Engineer: What surface of the target does the binder cover?

Analyst: The target is the iron-sulfur cluster assembly scaffold protein IscU 2 from Archaeoglobus fulgidus. The site spans helices, strands and cysteine-bearing loops. All structures and outcomes here are computed predictions, not measurements, and real binding may differ.

Engineer: The target sequence is: MYSDKVFDHFQNPRNVGKIEDADGVGTVGNPVCGDLMTIYIKVKDNRIEDIKFQTFGCAAAIATSSMATEMAKGKTIEEALKITRDAVAEALGGLPKQKMHCSNLAADALRRAIVDYFRKNGKIDKIKELGLEKELEKMEKGEMDDHGEYCEA

The starting design, a 64-residue minibinder, is: DKEREEEEIILKIMYRFYVEFLRENGIPDDIIEEIMEKLKQAKNEEETDKIQEEIAKEYYKLLQ

Predicted structure:
């Protein structure tokens, strides 16, 4: 059973939508549960000025994306990179155990949106400085997740 | 019943997110309709989650 905070963020999701001229776009999938999530960011003065999401997932995916994007809005890039899956779940009052691994992907999608922002702006040195080179490699290969299930198909 | 009403609200919200996500990722409308017909066969969130999982795995490659 979902907490009251999960229901609130699910029924009244924050930051839903697309940003047409986004500075960065990050998409992540989880092949185990099939959840898919995209985060769009606008960056100004090293801060997340605007952030939106779209998802193909369960109620928990919607609620975690709503919460994670609220936590990131207005933060510096460095602050946003510190948002973890656990922090999102805690802010929502907890998640069912089966949803923690599959549906709580917004932090990963945000990380990819930030990498996309840096690469589009020729800031590869920032990607290296922040330890995000592995994430960039995954994105360049078209990998949605670590375990590579659809590379097998 | 209140429980049935809540399930119905959950499914309607999920369907809206599904259509918008698929459309923005370039899935043709006729395929979206096929997907949503499969999802509407589900009677609760658990059944919807299982069908969504299968569909997402099939269309995972279209997001590359």
């Amino acid at each position: 059973m979902y907490s009251d905070k999960v229901f609130d963020h699910f029924q009244n999701p924050r930051n839903v939508g697309k940003i047409e001229d986004a500075d960065g776009v990050g998409t992540v999938g989880n092949p185990v549960c099939g959840d898919l999530m995209t985060i769009y960011i606008k960056v100004k003065d090293n801060r997340i000025e605007d952030i939106k999401f779209q998802t193909f997932g369960c109620a928990a995916a919607i609620a975690t994306s709503s919460m994670a994007t609220e936590m990131a809005k207005g933060k510096t890039i460095e602050e946003a990179l510190k948002i973890t899956r656990d922090a999102v779940a805690e802010a929502l009052g907890g998640l069912p155990k089966q949803k923690m691994h599959c549906s709580n992907l917004a932090a990963d999608a945000l990380r990819r949106a930030i990498v996309d922002y840096f690469r589009k702006n020729g800031k590869i040195d920032k990607i290296k400085e922040l330890g995000l080179e592995k994430e960039l490699e995954k994105m360049e290969k078209g990998e949605m997740d670590d375990h590579g299930e659809y590379c097998e198909a | 019943d209140k429980e049935r009403e809540e399930e119905e609200i959950i499914l309607k919200i999920m369907y809206r997110f599904y259509v918008e996500f698929l459309r923005e990722n370039g899935i043709p409308d006729d395929i979206i309709e096929e997907i949503m017909e499969k999802l509407k066969q589900a009677k609760n969130e658990e059944e919807t989650d299982k069908i969504q999982e299968e569909i997402a795995k099939e269309y995972y490659k279209l997001l590359q």

Each mutant is compared with the reference, the best design so far. What do the binder replacements E20S, I55L and Y60L do?

Analyst: Predicted affinity is about unchanged, so the start remains the reference. Position 20 is in the binder's first helix, and 55 and 60 are in its third. Neither design is placed reliably on the target, leaving no contacts to interpret.

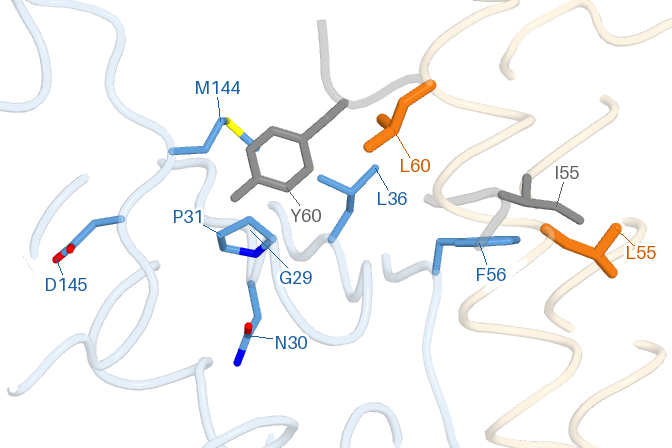
Y60L and I55L near target Pro31, Leu36 and Phe56, with old side chains gray, new ones orange and target residues blue. Here and below, any dashes link polar atoms that lie close in one sampled model; some don't hold up in repeat predictions, and the text doesn't count them.

Engineer: How about E24H, E53R and Y60A?

Analyst: This mutant probably comes out behind in the prediction and is dropped. It removes acids from the first and third helices and a ring from the third, but its placement is too uncertain to suggest a cause.

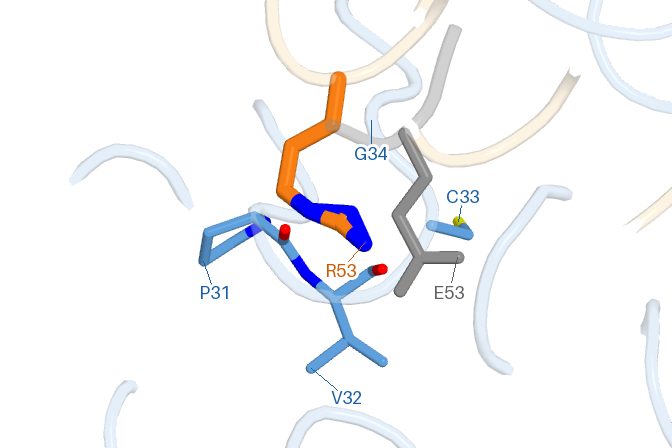
E53R beside target Pro31, Val32, Cys33 and Gly34.

Engineer: And I13V with E45Y?

Analyst: The calculation has no real preference, so the reference stays. A smaller side chain in the first helix and an aromatic one in the third still leave the binding position unresolved.

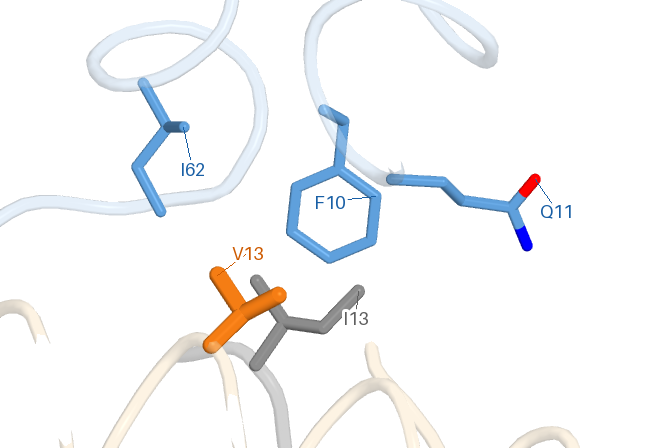
I13V near target Phe10, Gln11 and Ile62.

Engineer: What happens with A56Y alone?

Analyst: Predicted affinity rises, and this becomes the reference. The binder now takes a definite position, with Tyr56 on its third helix lying against target Asn30, Pro31, Gly34 and Leu36. A broad ring can cover this turn and its flanking strands as alanine's methyl cannot, which plausibly anchors the helix.

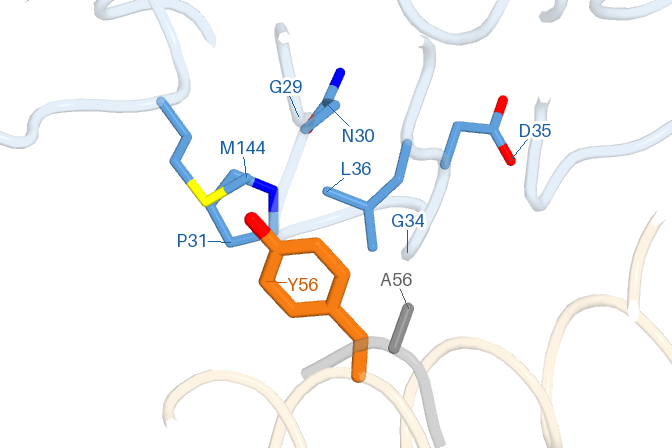
A56Y with target Asn30, Pro31, Gly34 and Leu36.

Engineer: What about E6M, I13T and Q52M?

Analyst: The mutant is less likely to bind, by the model, and is discarded. In the reference, first-helix Glu6 touches target Phe7, and Ile13 meets target Phe10 and Gln11. Third-helix Gln52 hydrogen-bonds to target Asp35 and the backbone of Gly34 and Phe56. Methionine cannot replace those bonds, which may be why the mutant loses its defined placement, though no replacement is isolated.

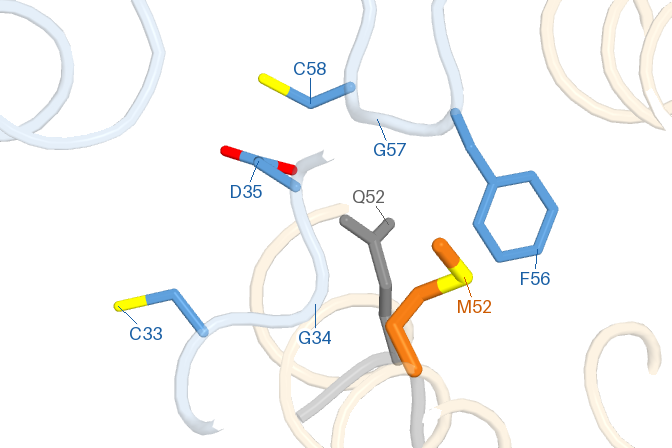
Q52M among target Gly34, Asp35 and Phe56.

Engineer: How do I10M, L22V and E24Y fare?

Analyst: They are expected to reduce affinity and are not kept. All lie in the first helix, where Ile10 rests on target Phe10, Leu22 meets target Phe56, and Glu24 forms a salt bridge with target Lys18, although close to the target's like-charged Glu20. The mutant has no dependable placement. Poorer nonpolar fit or the missing charge pair could each contribute.

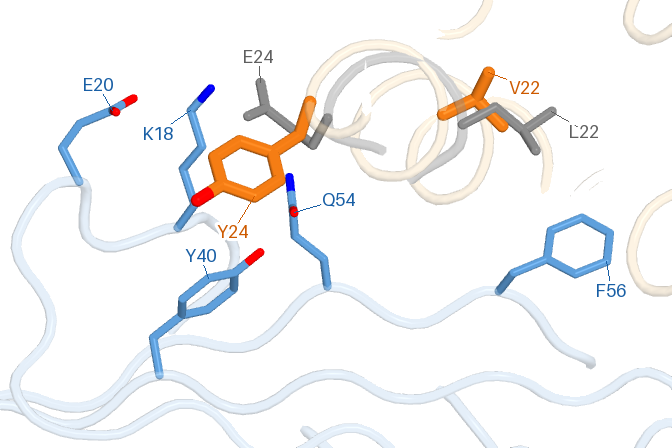
E24Y and L22V near target Lys18, Glu20, Gln54 and Phe56.

Engineer: And E6M by itself?

Analyst: It comes out level in the prediction, and the reference holds. Methionine touches target Phe7 as glutamate does, and binder Gln64 gains a hydrogen bond to the backbone of target Gly142. This suggests that the earlier setback involving E6M owes more to I13T, Q52M or the combination.

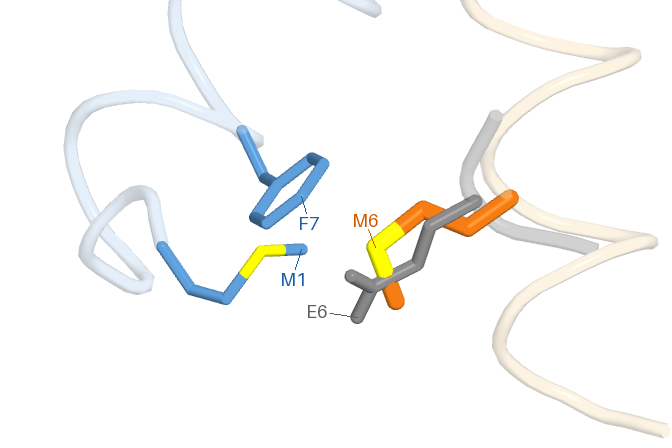
E6M beside target Met1 and Phe7.

Engineer: What do E20R, L22F and Q52R do?

Analyst: Predicted affinity rises sharply, and all three enter the reference. Binder Glu20 only grazes target Gln54, whereas Arg20 lies against target Val16 and hydrogen-bonds to its backbone. Phe22 meets target Phe56, as leucine does. Arg52 keeps glutamine's backbone bonds, turns the hydrogen bond with target Asp35 into a salt bridge, and reaches target Gly57 and Cys58. A long, positive donor seems well suited to that acid and the nearby carbonyls, but the credit belongs to the set. Some contacts lapse, including binder Phe21 with target Leu36.

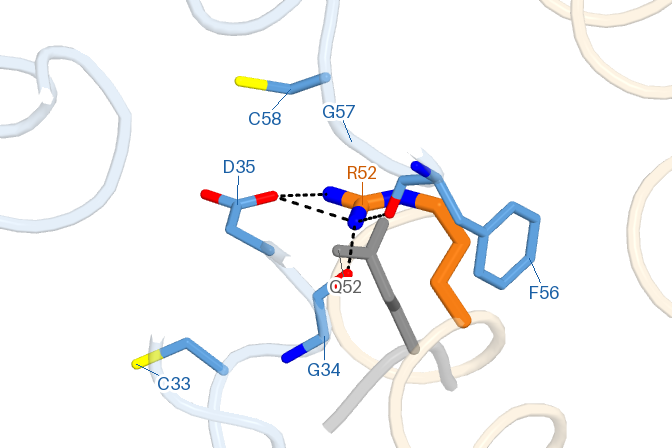
Q52R with target Gly34, Asp35, Phe56, Gly57 and Cys58.

Engineer: How about M14L, Y15R and F17M in the first helix?

Analyst: Expected affinity hardly moves, so none is kept. Leu14 retains methionine's contacts with target Phe10 and Cys58, and position 15 has no lasting contact either way. Met17 keeps the ring's contacts with target Val16 and Ile62 but loses Pro13 and Thr55. Gains elsewhere, such as binder Phe21 returning to target Leu36, may compensate.

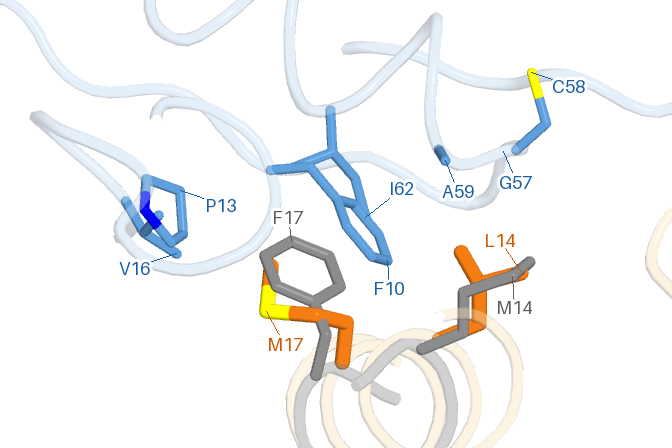
M14L and F17M near target Phe10, Val16, Cys58 and Ile62.

Engineer: What does E53Q do alone?

Analyst: The calculation slightly disfavors it, and the reference stands. Glu53 leans on target Val32, while glutamine hydrogen-bonds to that residue's backbone and touches target Gly34. However, binder Arg20 loses its bond to target Val16, and binder Glu24 its bond to target Gln54, perhaps outweighing the local gain.

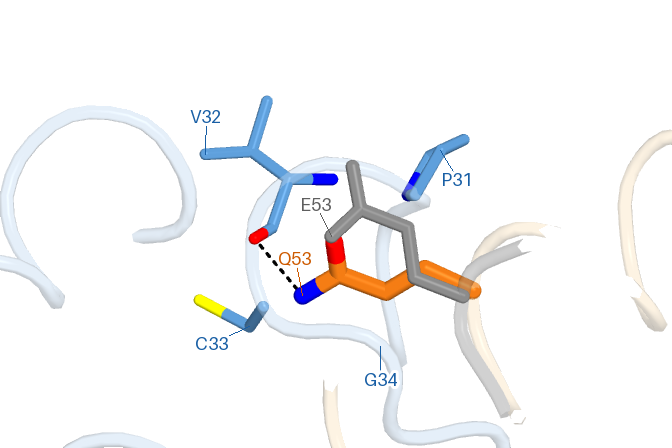
E53Q beside target Val32, Cys33 and Gly34.

Engineer: And E53Q together with I13T and F17H?

Analyst: The prediction is roughly a tie, leaving the reference in place. Thr13 preserves the contacts with target Phe10 and Gln11. His17 hydrogen-bonds to the backbone of target Phe10 but gives up Val16 and Thr55, and Gln53 again bonds to target Val32. These polar side chains appear tolerated as a group.

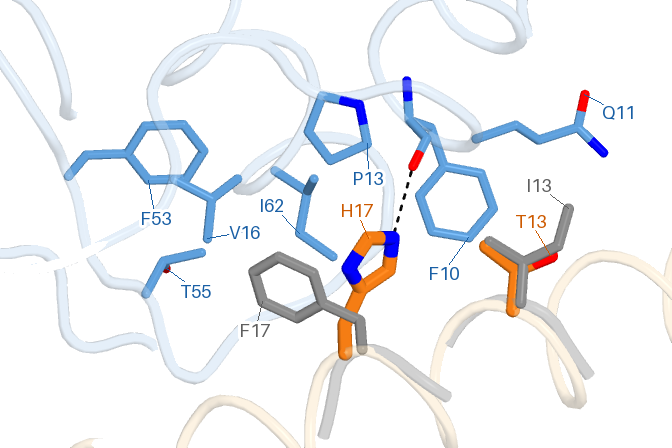
F17H and I13T near target Phe10, Gln11, Pro13 and Ile62.

Engineer: What about pairing M14L with E53Q?

Analyst: The pair comes out ahead in the prediction and is carried forward. The contacts do not explain it: position 14 still meets target Phe10 and Cys58, and position 53 still meets target Val32. Since E53Q alone slips slightly, leucine seems helpful here, perhaps because it is less flexible than methionine. Yet it brings no net gain alongside Y15R and F17M.

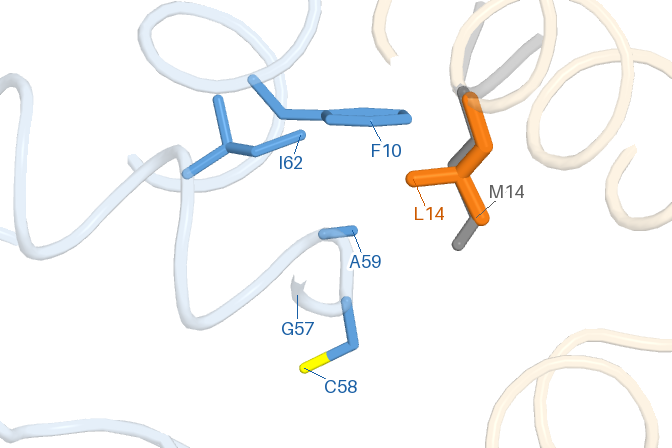
M14L among target Phe10, Cys58 and Ala59.

Engineer: How do F17L, N25K and Q53M compare?

Analyst: Predicted affinity falls steeply, so the reference is retained. Phe17 spans target Val16, Thr55 and Ile62, but leucine reaches only Ile62. First-helix Asn25 hydrogen-bonds to target Gln54, whereas Lys25 finds no stable partner here. Met53 merely brushes the loop around target Val32, and binder Leu14 and Tyr18 lose target Cys58 and Gly57, respectively. The interface seems to loosen broadly, with no single replacement clearly responsible.

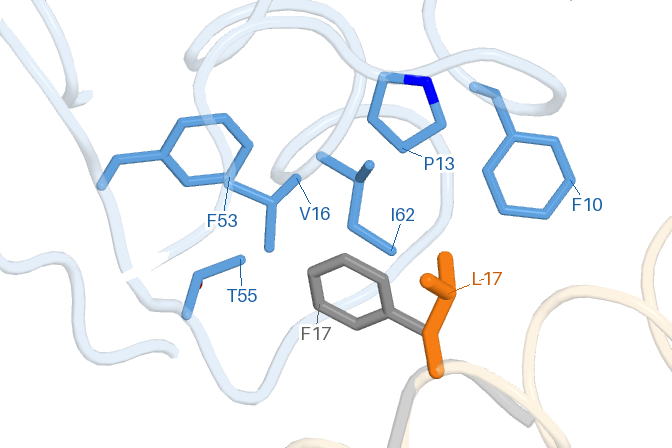
F17L with target Val16, Thr55 and Ile62.

Engineer: What happens with F17R, R52H and I55V?

Analyst: The calculation strongly disfavors this mutant, and it is set aside. Arg17 only skims the largely nonpolar patch that phenylalanine covers. His52 stays against target Phe56 and Gly57 but lacks arginine's backbone bonds and its salt bridge with target Asp35. Val55 touches target Phe56 as isoleucine does, while binder Asp49 loses its salt bridge with target Lys99. Losing the ring and the charge pairs could both matter.

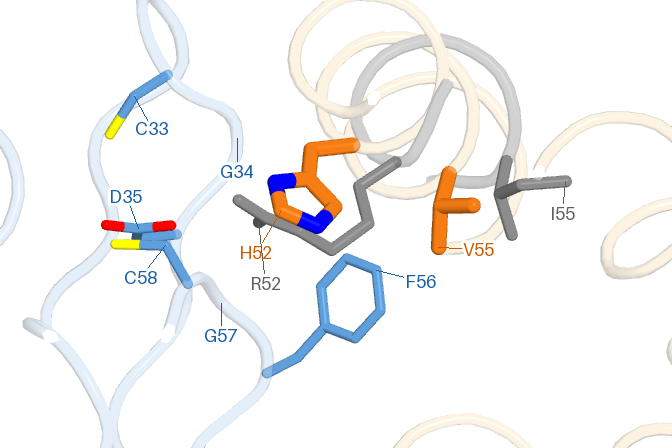
R52H and I55V near target Gly34, Asp35 and Phe56.

Engineer: And I13T, F17Y and N25K?

Analyst: They are expected to enhance affinity and join the reference. Tyr17 keeps phenylalanine's contacts and adds a hydrogen bond to the backbone of target Thr55, so its hydroxyl plausibly adds a polar anchor without sacrificing the ring. Thr13 still meets target Phe10 and Gln11. Lys25 now lies along target Gln54 and preserves asparagine's hydrogen bond, so its behavior apparently depends on the accompanying replacements. Binder Arg52 also shifts a backbone bond from target Phe56 to Cys33. The individual contributions remain unresolved.

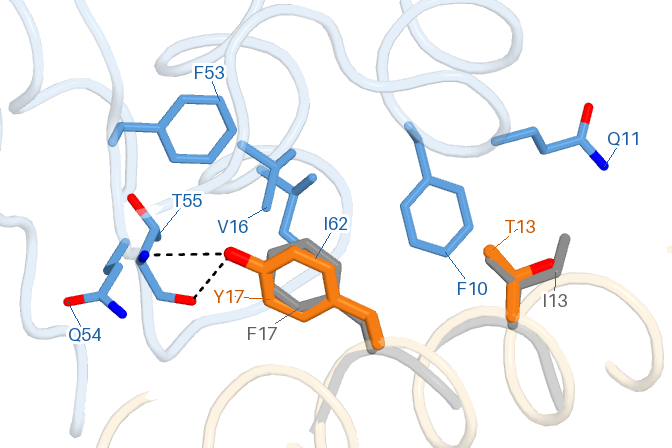
F17Y and I13T with target Phe10, Gln11, Val16, Thr55 and Ile62.

Engineer: What about T13I, K40L and Q53E?

Analyst: By the model, binding is about as likely as before, and none is adopted. Ile13 has the same partners as threonine, and position 40, in the second helix, makes no persistent target contact either way. Position 53 moves from target Cys33 to Val32. Small gains and losses elsewhere may cancel.

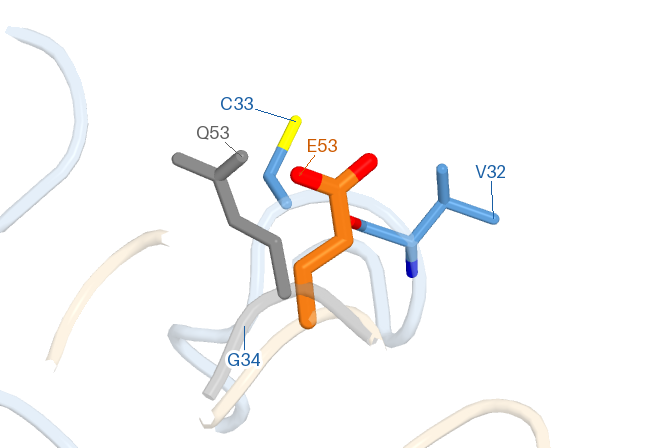
Q53E beside target Val32, Cys33 and Gly34.

Engineer: How do K2P and Y15R fare?

Analyst: They come out slightly ahead in the prediction, and both are kept. Neither first-helix position holds a target contact before or after, and binder Glu45 loses a bond to the backbone of target Ala59, so the contacts offer no explanation. Proline can suit the start of a helix, and arginine an exposed surface, but that is conjecture.

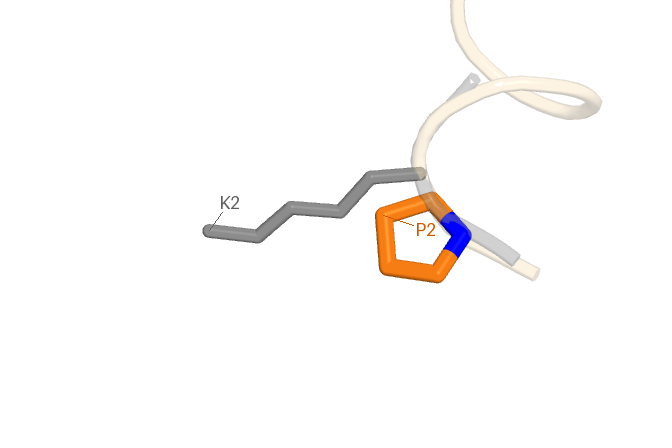
K2P, with no target residue close enough to be drawn.

Engineer: What do E24N, Q53V and Y56K do?

Analyst: Predicted affinity falls, and the reference is unchanged. Position 24 is marginal to the interface with either side chain. Val53 still touches target Val32 but cannot make glutamine's bond to its backbone. Lys56 bonds to the backbone of target Asn30 and Asp35, yet loses tyrosine's contact with target Leu36. These new bonds, and one between binder Tyr60 and target His147, apparently fail to offset the losses, though the replacements cannot be judged separately.

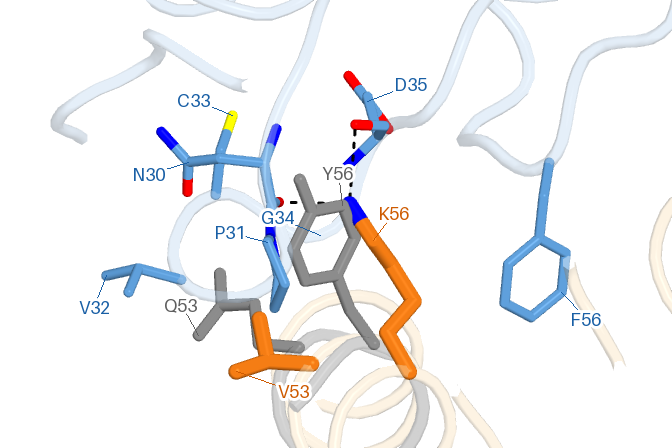
Y56K and Q53V near target Asn30, Pro31, Val32 and Asp35.

Engineer: Which design is best overall?

Analyst: The reference carrying K2P, I13T, M14L, Y15R, F17Y, E20R, L22F, N25K, Q52R, E53Q and A56Y. It comes out far ahead of the start in the prediction, with a confidently modelled interface.

Its sequence is: DPEREEEEIILKTLRRYYVRFFREKGIPDDIIEEIMEKLKQAKNEEETDKIRQEIYKEYYKLLQ

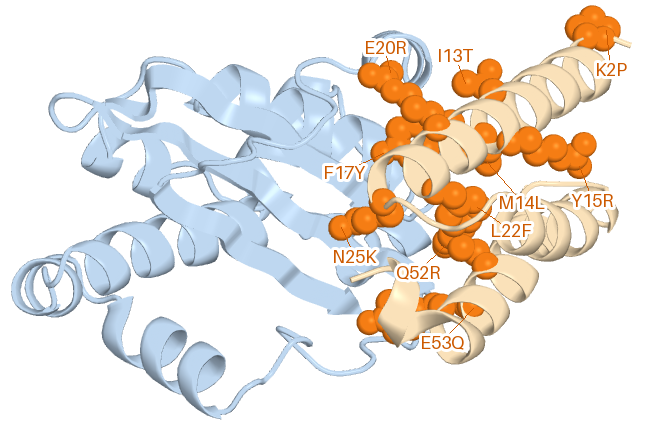
The whole final complex, with the target pale blue, the binder pale orange and side chains that differ from the start as orange spheres.

Engineer: What does this target want from a binder?

Analyst: The predictions favor two helices that combine nonpolar contact with hydrogen bonds to the target's backbone. On the binder's third helix, Tyr56 over target Pro31, Gly34 and Leu36 has the clearest individual support. Arg52 pairing with target Asp35 and nearby backbone is also favored, though always tested with other replacements. Binder Asp49 pairs with target Lys99, and binder Gln53 bonds to target Val32, although glutamate appears acceptable at 53 too.

On the first helix, the calculation favors a ring at 17, with tyrosine able to reach the backbone of target Thr55, and aliphatic side chains at 10 and 14 against target Phe10. Long polar side chains at 20 and 25 reach target Val16 and Gln54. Binder Tyr18, Phe21 and Phe22 join Ile55 and Leu63 around target Phe56, while positions 6 and 13 look permissive.

The disfavored mutants suggest avoiding leucine or arginine at 17, methionine or histidine at 52, and lysine at 56, although each appears only in combination. Overall, the predictions favor adding polar bonds while keeping aromatic coverage of the site intact.